# Mutating a minibinder against an RPW8 domain-containing protein

The target was an RPW8 domain-containing protein from *Handroanthus impetiginosus*.

Target sequence: MAQGAALGAAFELLFVSVADATKNIAHFNADLNRLESTLCSIRLAVGDIENINKILKGRRHETQSLIDRLLEGEKLIQKCSRVKWNVFKRLYYSKKLRKLEALLLIFFQIDVATFIYRESKKI

Starting binder: QTFAEHFRAALQAVKAGDSEKAKRNLRKGQASLNQMISKNFSPAELRSLLSDDDDDDDDDDDDD

A model of the two together, with the target as the first chain:
């Protein structure tokens, strides 16, 4: 497992970036507040998944899709911080922020449901 | 958040080896999350967002 690709580390990287961006980037404030709220809502569950993944040996539920979205999301936040008053870029990145929120919820549901289902079958 | 609480309960049930409790809480979590997604995103909006191509050739910096 790569240290920078761990689910918890990727989650916290994005969470801190969004929390900072909400305070510092006024023209994306509504999108960033919703994203921050979404991240807050899943934060403890992400921690639980990370803990259980550490317990699993040789066979773990793949959370790579969620990890990838979290890491790409942090890159997106950095790009948003460079947008000034270009109206077309503001609309473009606002749409991308909304897409990120949707993808995080979708992949959270898929990865977690798949993990729970597979582990429940073993019992 | 309601959906997250159900998912957490399902995860704890997995740790405890309680398959039926895990499945019950998973179903509740999925239902609650689908409701939240429906409140925040219409199906048409989701289709539009997920079908858009990413265009990486315009991610250069505008200083002003």
């Amino acid at each position: 497992m790569a240290q920078g690709a761990a689910l918890g580390a990727a989650f916290e990287l994005l969470f801190v970036s969004v929390a900072d961006a909400t305070k510092n980037i006024a023209h994306f404030n509504a999108d960033l507040n919703r994203l921050e709220s979404t991240l807050c809502s899943i934060r403890l569950a992400v921690g639980d998944i990370e803990n259980i993944n550490k317990i699993l040996k040789g066979r773990r539920h793949e959370t790579q899709s969620l990890i990838d979205r979290l890491l790409e999301g942090e890159k997106l936040i950095q790009k948003c911080s460079r947008v000034k008053w270009n109206v077309f870029k503001r609309l473009y990145y606002s749409k991308k922020l909304r897409k990120l929120e949707a993808l995080l919820l979708i992949f959270f549901q898929i990865d977690v449901a798949t993990f729970i289902y597979r582990e429940s079958k073993k019992i | 958040q309601t959906f997250a609480e159900h998912f957490r309960a399902a995860l704890q049930a997995v740790k405890a080896g309680d398959s039926e409790k895990a499945k019950r809480n998973l179903r509740k979590g999925q239902a609650s999350l689908n409701q939240m997604i429906s409140k925040n995103f219409s199906p048409a909006e989701l289709r539009s967002l997920l079908s858009d191509d990413d265009d990486d050739d315009d991610d250069d910096d505008d200083d002003d």

All structures and binding effects described here were predicted computationally, not measured in a laboratory.

## S19A+K23L

In the starting binder's second helix, S19 touched target S120 and I123 and hydrogen-bonded to the S120 backbone, while K23 only grazed S120. The mutations increased predicted affinity. A19 kept both neighbors without the hydrogen bond, and L23 lay against target Y117. Leucine against an aromatic ring plausibly helped, though neither mutation was tested alone. This mutant became the baseline, the design to mutate and compare against until another surpassed it.

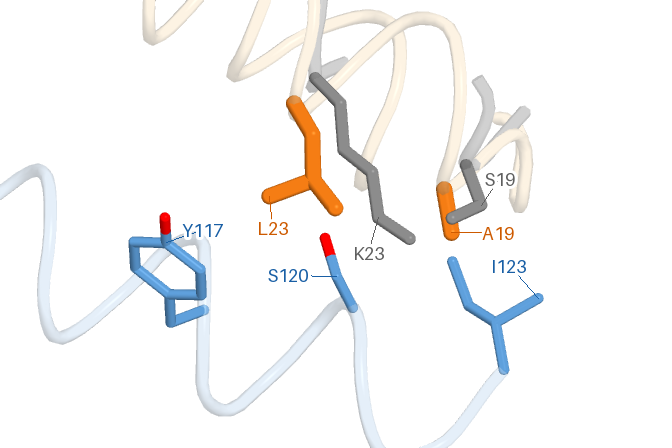
S19A+K23L, with old side chains gray, new ones orange, and target Y117, S120 and I123 blue. Throughout, dashed lines are the polar contacts of just the one model drawn; the text follows the consensus of the predictions, so the two can differ.

## F7A

F7, in the binder's first helix, rested on target F108, Q109 and V112. Modelled affinity after F7A stood far below the baseline's. Alanine merely brushed target A45, probably leaving a largely hydrophobic patch uncovered.

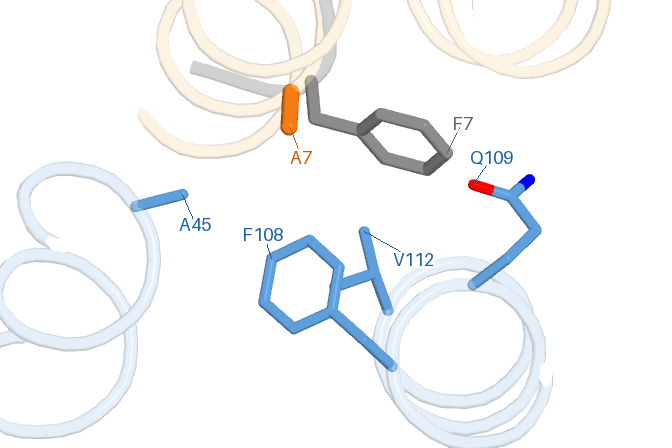
F7A with target A45, F108, Q109 and V112.

## Q12T+D62E+D63E

Binder Q12 grazed target D48. In the binder's acidic tail, D62 hydrogen-bonded to target N86 and touched K89, while D63 skimmed target K84. These mutations were expected to leave the complex about as strong. None of the replacements held a steady contact, suggesting that the old interactions mattered little.

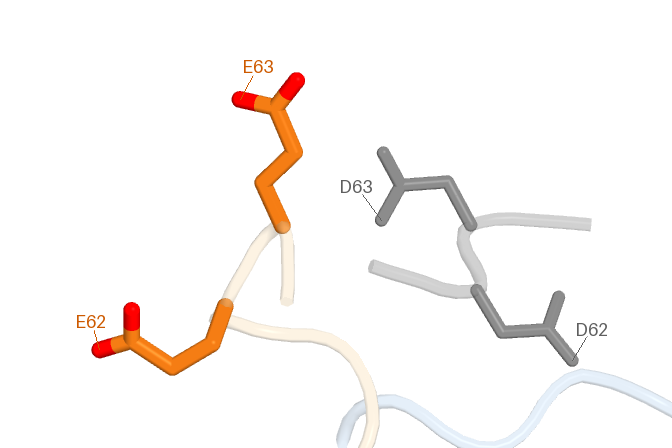
D62E+D63E, with the old binder overlaid on the new pose and no target residue near enough to draw.

## L11V+D60S

Binder L11, in helix 1, nestled among target I49, I52, F115 and I116; tail residue D60 had no stable partner. The changes hardly altered predicted affinity. V11 lost F115 but touched target D48 and kept the isoleucines, so a smaller hydrophobic residue apparently sufficed. S60 just reached target K89.

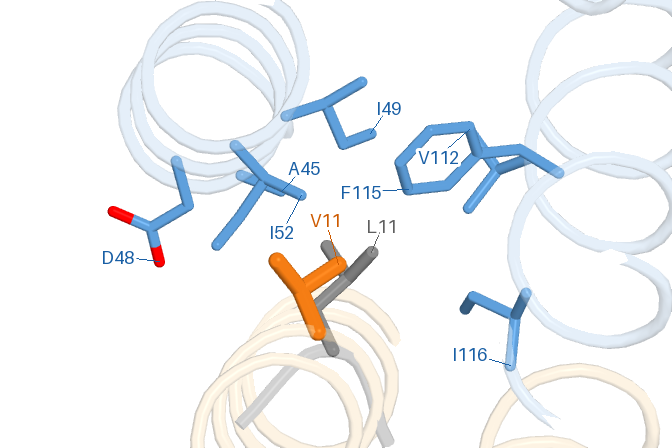
L11V with target D48, I49, I52, F115 and I116.

## F3Y+A19N

Binder F3, early in helix 1, contacted target S41, I42 and F108, and A19 met target S120 and I123. Computed affinity stood roughly level with the baseline's. Y3 lay on target I42 and L105, apparently an adequate aromatic substitute. N19 restored the hydrogen bond to the S120 backbone without evident benefit.

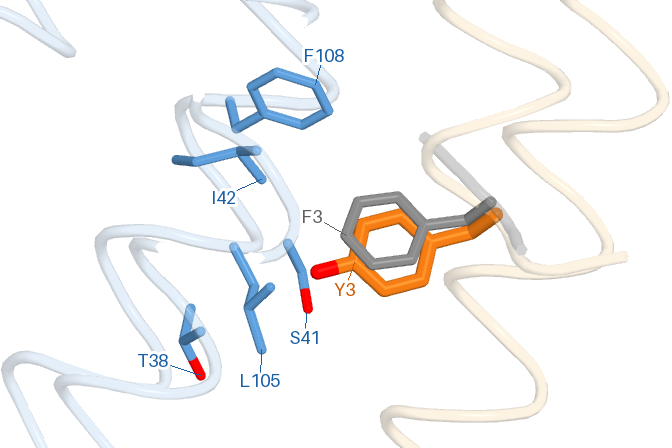
F3Y with target S41, I42, L105 and F108.

## L50I+S51Q

In the binder's third helix, L50 leaned on target L103 and I106, and S51 grazed target K99. The pair was expected to leave binding essentially unchanged. I50 retained only I106 and Q51 had no lasting contact; partial hydrophobic coverage seemed sufficient.

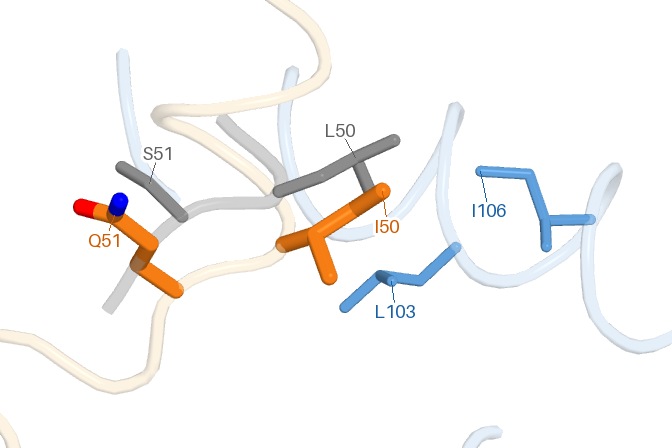
L50I+S51Q with target L103 and I106.

## F7N+E45G+D61E

Binder F7 covered target F108, Q109 and V112, E45 in helix 3 formed a salt bridge with target R98, and D61 had no steady partner. The mutations made little difference to predicted affinity. N7 met target A45, while G45 and E61 held no contacts. Elsewhere, binder F3 gained A45, R8 lost it, and N40 hydrogen-bonded to target E101. These rearrangements may have compensated, but they did not clearly explain why losing phenylalanine was tolerated here.

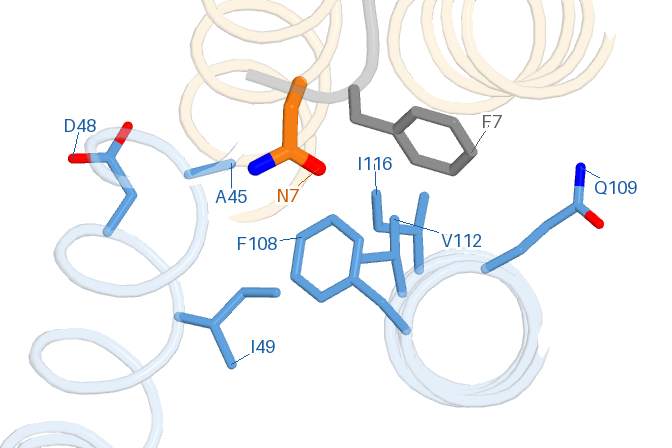
F7N with target A45, F108, Q109 and V112.

## F7L

Binder F7, still against target F108, Q109 and V112, was next changed alone. Predicted affinity after F7L fell far below the baseline's. Leucine kept F108 and V112 but lost Q109, and binder L33 left target L105. Hydrophobicity alone was apparently insufficient, although these modest changes did not account for so large a drop.

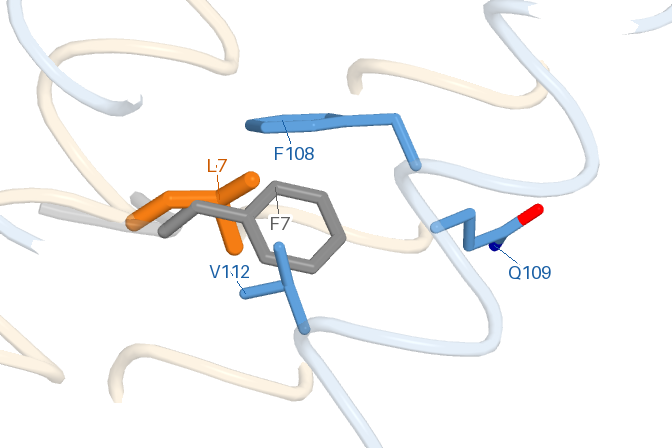
F7L with target F108, Q109 and V112.

## L49F

Binder L49, in helix 3, lay along target K95, R98 and K99. L49F was expected to strengthen the complex. Phenylalanine kept those contacts and also reached target A102. Lysine and arginine carry long hydrocarbon stems beneath their charges, and the broader ring probably covered this surface better. The baseline now carried S19A+K23L+L49F.

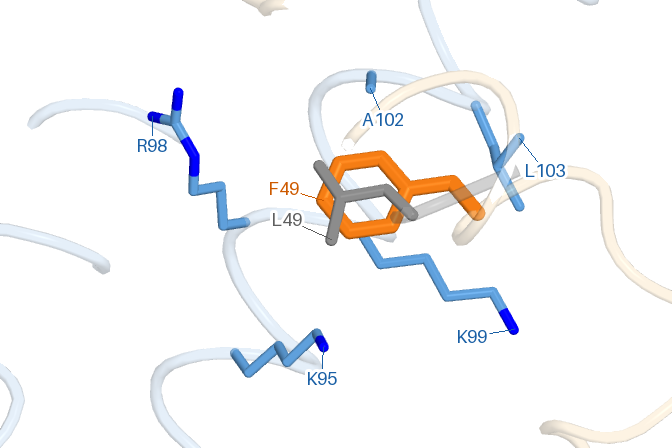
L49F with target K95, R98, K99 and A102.

## R8E+L11K+L50A

Binder R8, in helix 1, touched target L44 and A45 and formed a salt bridge with D48. L11 occupied the target's hydrophobic patch around I49 and F115, and L50 met target L103 and I106. The mutations sharply decreased predicted affinity. The binder shifted, and its F7 left its usual partners. E8 faced the like-charged D48, K11 abandoned the patch to pair with D48, and A50 lost contact. Repulsion and lost hydrophobic burial were both likely contributors.

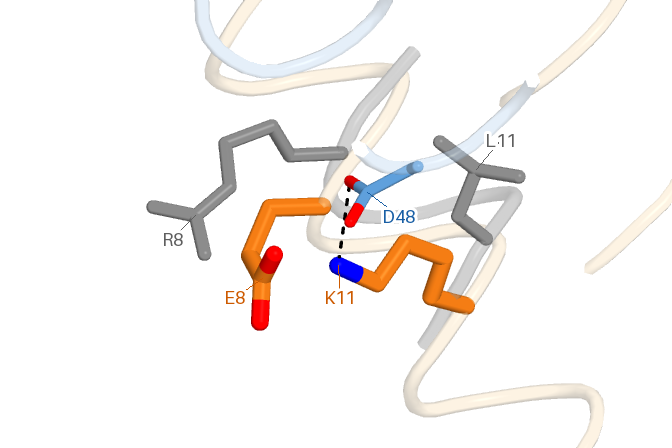
R8E+L11K near target D48, with the old binder overlaid on the new pose.

## F3E+D57Q

Binder F3 sat on target I42 and F108, while tail residue D57 hydrogen-bonded to target Y92. Modelled affinity stood below the baseline's. E3 found no stable partner, and Q57 only brushed Y92. A carboxylate probably suited the nonpolar site poorly, though the tail mutation could have contributed.

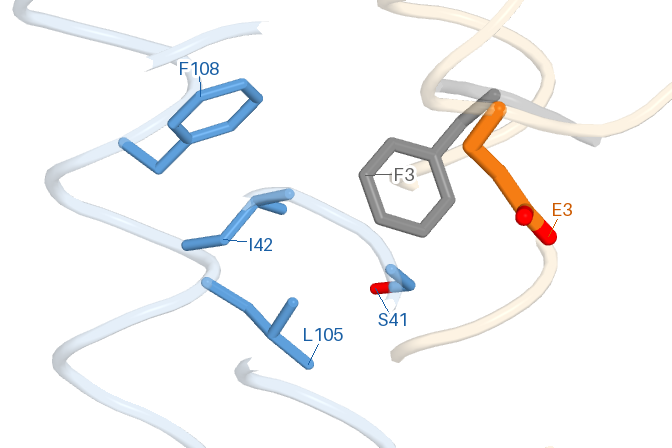
F3E with target S41, I42, L105 and F108.

## L26D+Q30E

In binder helix 2, L26 contacted target A113, I116 and Y117, and Q30 met target Q109. The pair was expected to weaken the complex. D26 kept A113 and I116, and E30 kept Q109, but Y117 lost both binder positions 23 and 26. Binder F3 and F7 also lost contacts. Partly burying uncompensated negative charges was a plausible cost.

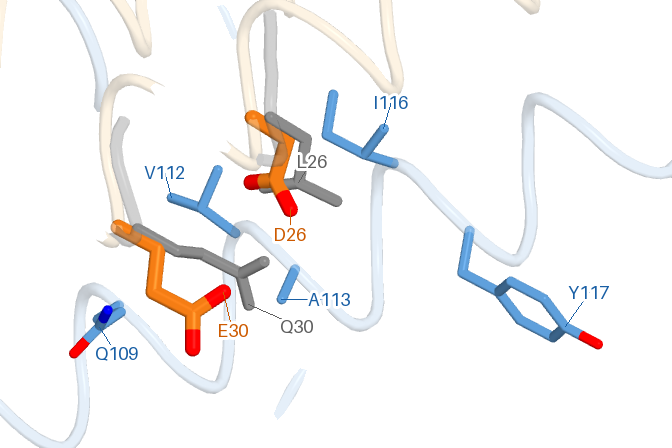
L26D+Q30E with target Q109, A113, I116 and Y117.

## F3Y+F7H

Binder F3 touched target I42 and F108, beside F7 on target F108, Q109 and V112. Replacing both decreased computed affinity. Y3 again met target I42 and L105, while H7 kept F108 and V112. Since F3Y had been tolerated in an earlier mutant, the smaller, more polar histidine was the likelier cause.

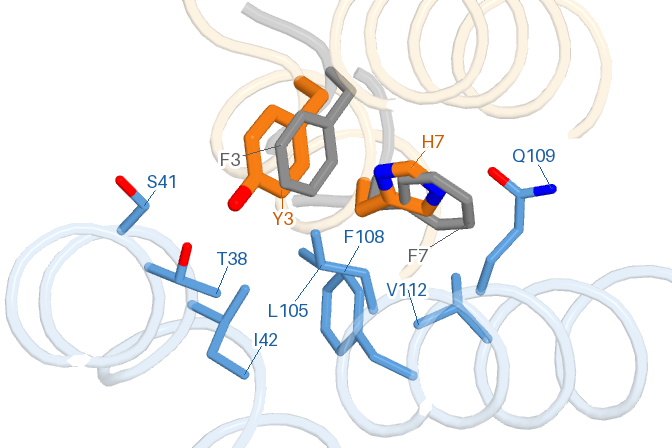
F3Y+F7H with target I42, L105, F108 and V112.

## F7V+F49E+D58W

Binder F7 occupied the target's F108 patch, F49 spanned target K95, R98, K99 and A102, and tail residue D58 paired with target K79. Predicted affinity stood far below the baseline's. V7 touched target A45 and V112, E49 retained only K99, and W58 reached target K89 and Y92. Glutamate formed no salt bridge despite its basic surroundings, and losing both phenylalanines probably outweighed any gain in the tail.

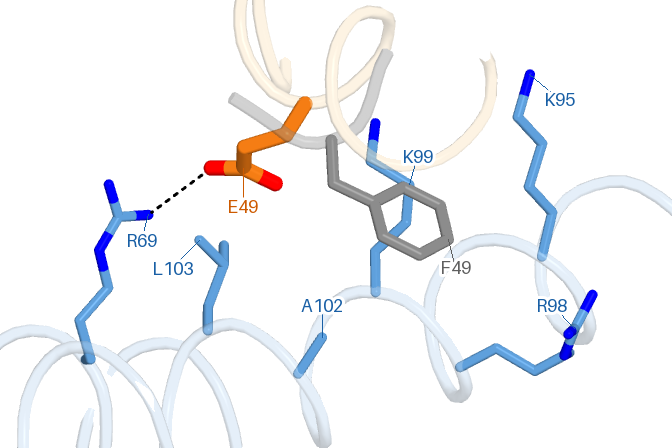
F49E with target K95, R98, K99 and A102.

## A19P+L26G+D59Y

Binder A19 met target S120 and I123, L26 met target A113, I116 and Y117, and D59 had no regular partner. The complex was expected to remain about as strong. P19 kept its neighbors, G26 only skimmed I116, and Y59 settled on target K89 and Y92. Binder F7 also traded F108 and Q109 for target A45. Either L26 was dispensable or the new contacts offset the losses.

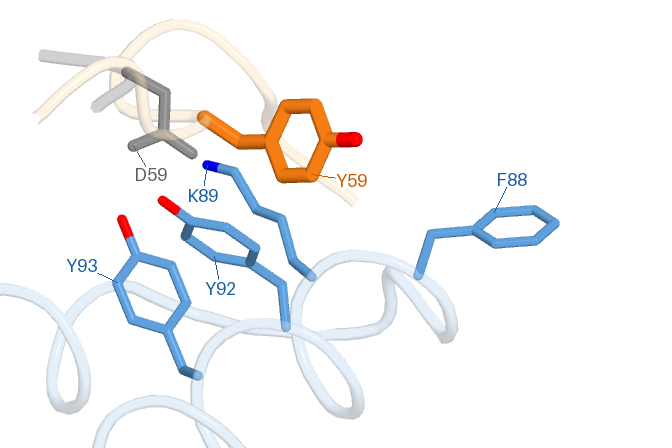
D59Y with target F88, K89, Y92 and Y93.

## F3W+L26N+D52G

Binder F3 lay on target I42 and F108, L26 lay on target A113, I116 and Y117, and loop residue D52 had no steady contact. The mutations increased predicted affinity. W3 spread across target S41, I42, L105 and F108. N26 kept A113 and I116 and hydrogen-bonded to the A113 backbone, while G52 stayed free. Binder Q30 also gained a backbone hydrogen bond to target Q109.

The larger ring and the neutral amide, which unlike aspartate can donate a hydrogen bond, could each have helped. All three mutations entered the baseline.

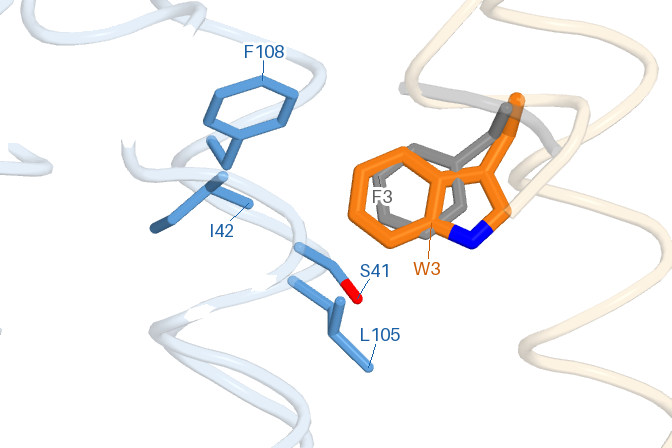
F3W with target S41, I42, L105 and F108.

## F7V+K15E

Binder F7 now rested on target F108, while K15, farther along helix 1, hydrogen-bonded to target N51 and touched I52. Computed affinity stood far below the baseline's. V7 reached only target V112, and E15 lost the hydrogen bond, merely grazing target I52, I55 and L56. Both mutants containing F7V fared badly, suggesting that valine substituted poorly, though neither isolated it.

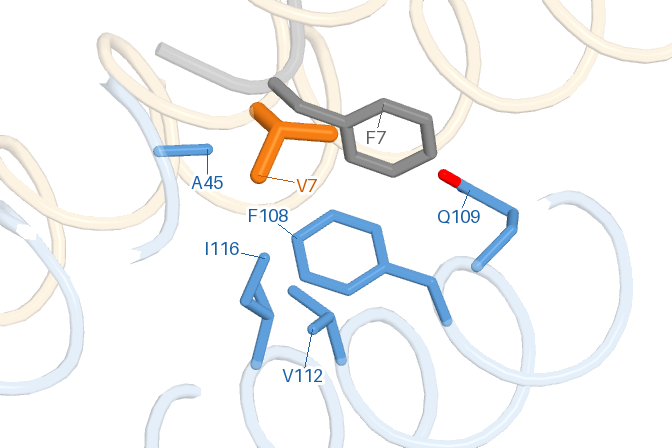
F7V with target A45, F108 and V112.

## A10L+D57F

Binder A10, in helix 1, faced target I116, and D57 now lacked a stable partner. The pair was expected to weaken the complex greatly. L10 still touched I116, but binder L11 lost it, and Q12 and K15 lost their hydrogen bonds to target D48 and N51. F57 met target K89 and Y92. Because an aromatic residue at 59 had been tolerated against those same residues, crowding by L10 seemed the likelier cause.

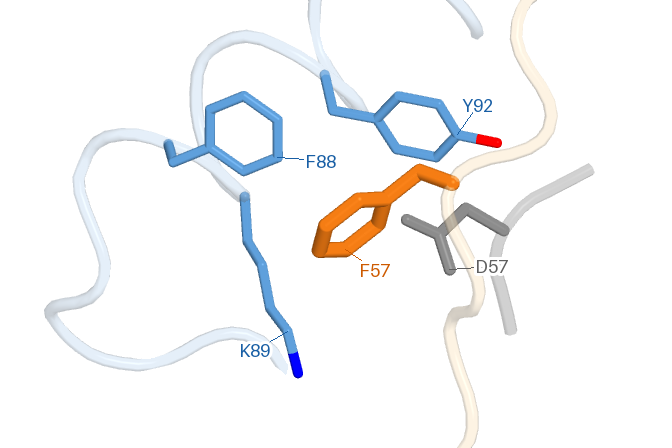
D57F with target F88, K89 and Y92.

## W3H

Binder W3 covered target S41, I42, L105 and F108. W3H decreased predicted affinity. Histidine hydrogen-bonded to S41 but gave up the hydrophobic contacts, suggesting that a polar bond could not replace broad nonpolar coverage here.

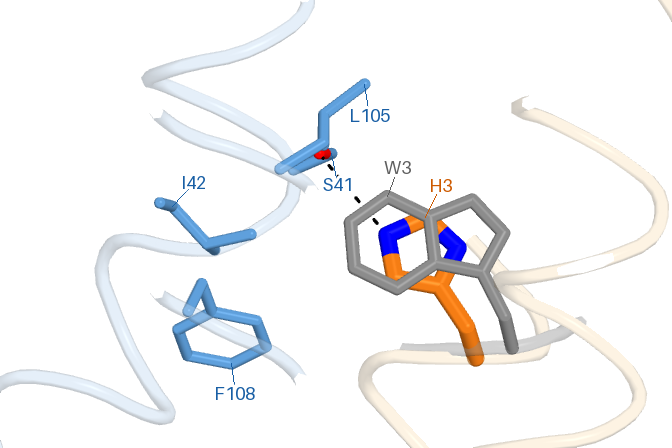
W3H with target S41, I42, L105 and F108.

## The resulting design

The best design carried F3W+S19A+K23L+L26N+L49F+D52G. It was predicted to bind far better than the starting binder, with a confidently modelled interface.

Final sequence: QTWAEHFRAALQAVKAGDAEKALRNNRKGQASLNQMISKNFSPAELRSFLSGDDDDDDDDDDDD

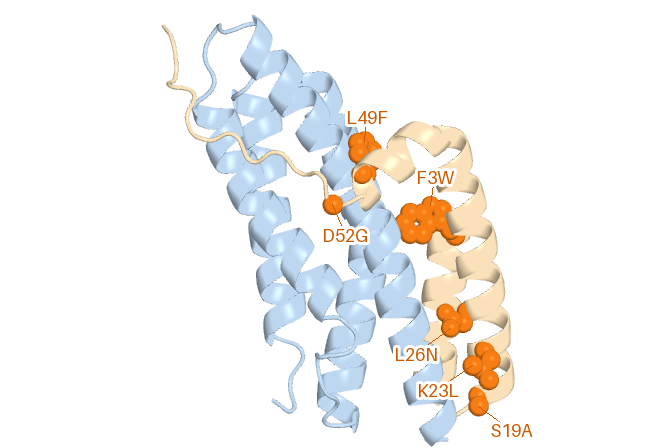
The whole final complex, with the target pale blue, the binder pale orange, and side chains differing from the start as orange spheres.

## What this target wanted from a binder

The predictions favored large aromatic side chains at three binder positions: tryptophan at 3 against target I42, L105 and F108, phenylalanine at 7 beside F108, and phenylalanine at 49 across target R98, K99 and A102. Every mutant that replaced F7 scored worse except the one containing F7N, which remained unexplained.

Along helix 1, they favored a small residue at 10, leucine or valine at 11, and keeping R8 opposite target D48 and K15 near target N51. In helix 2, leucine at 23 against target Y117 and a neutral hydrogen-bond donor at 26 accompanied gains, though only in combination with other mutations. Position 19 and much of the acidic tail appeared permissive.

The predictions argued against negative charge at 3, 8, 15, 26, 30 or 49, lysine at 11, and bulk at 10, all inferred from combined mutations. New hydrogen bonds or salt bridges did not rescue mutants that gave up the hydrophobic contacts at 3 or 11.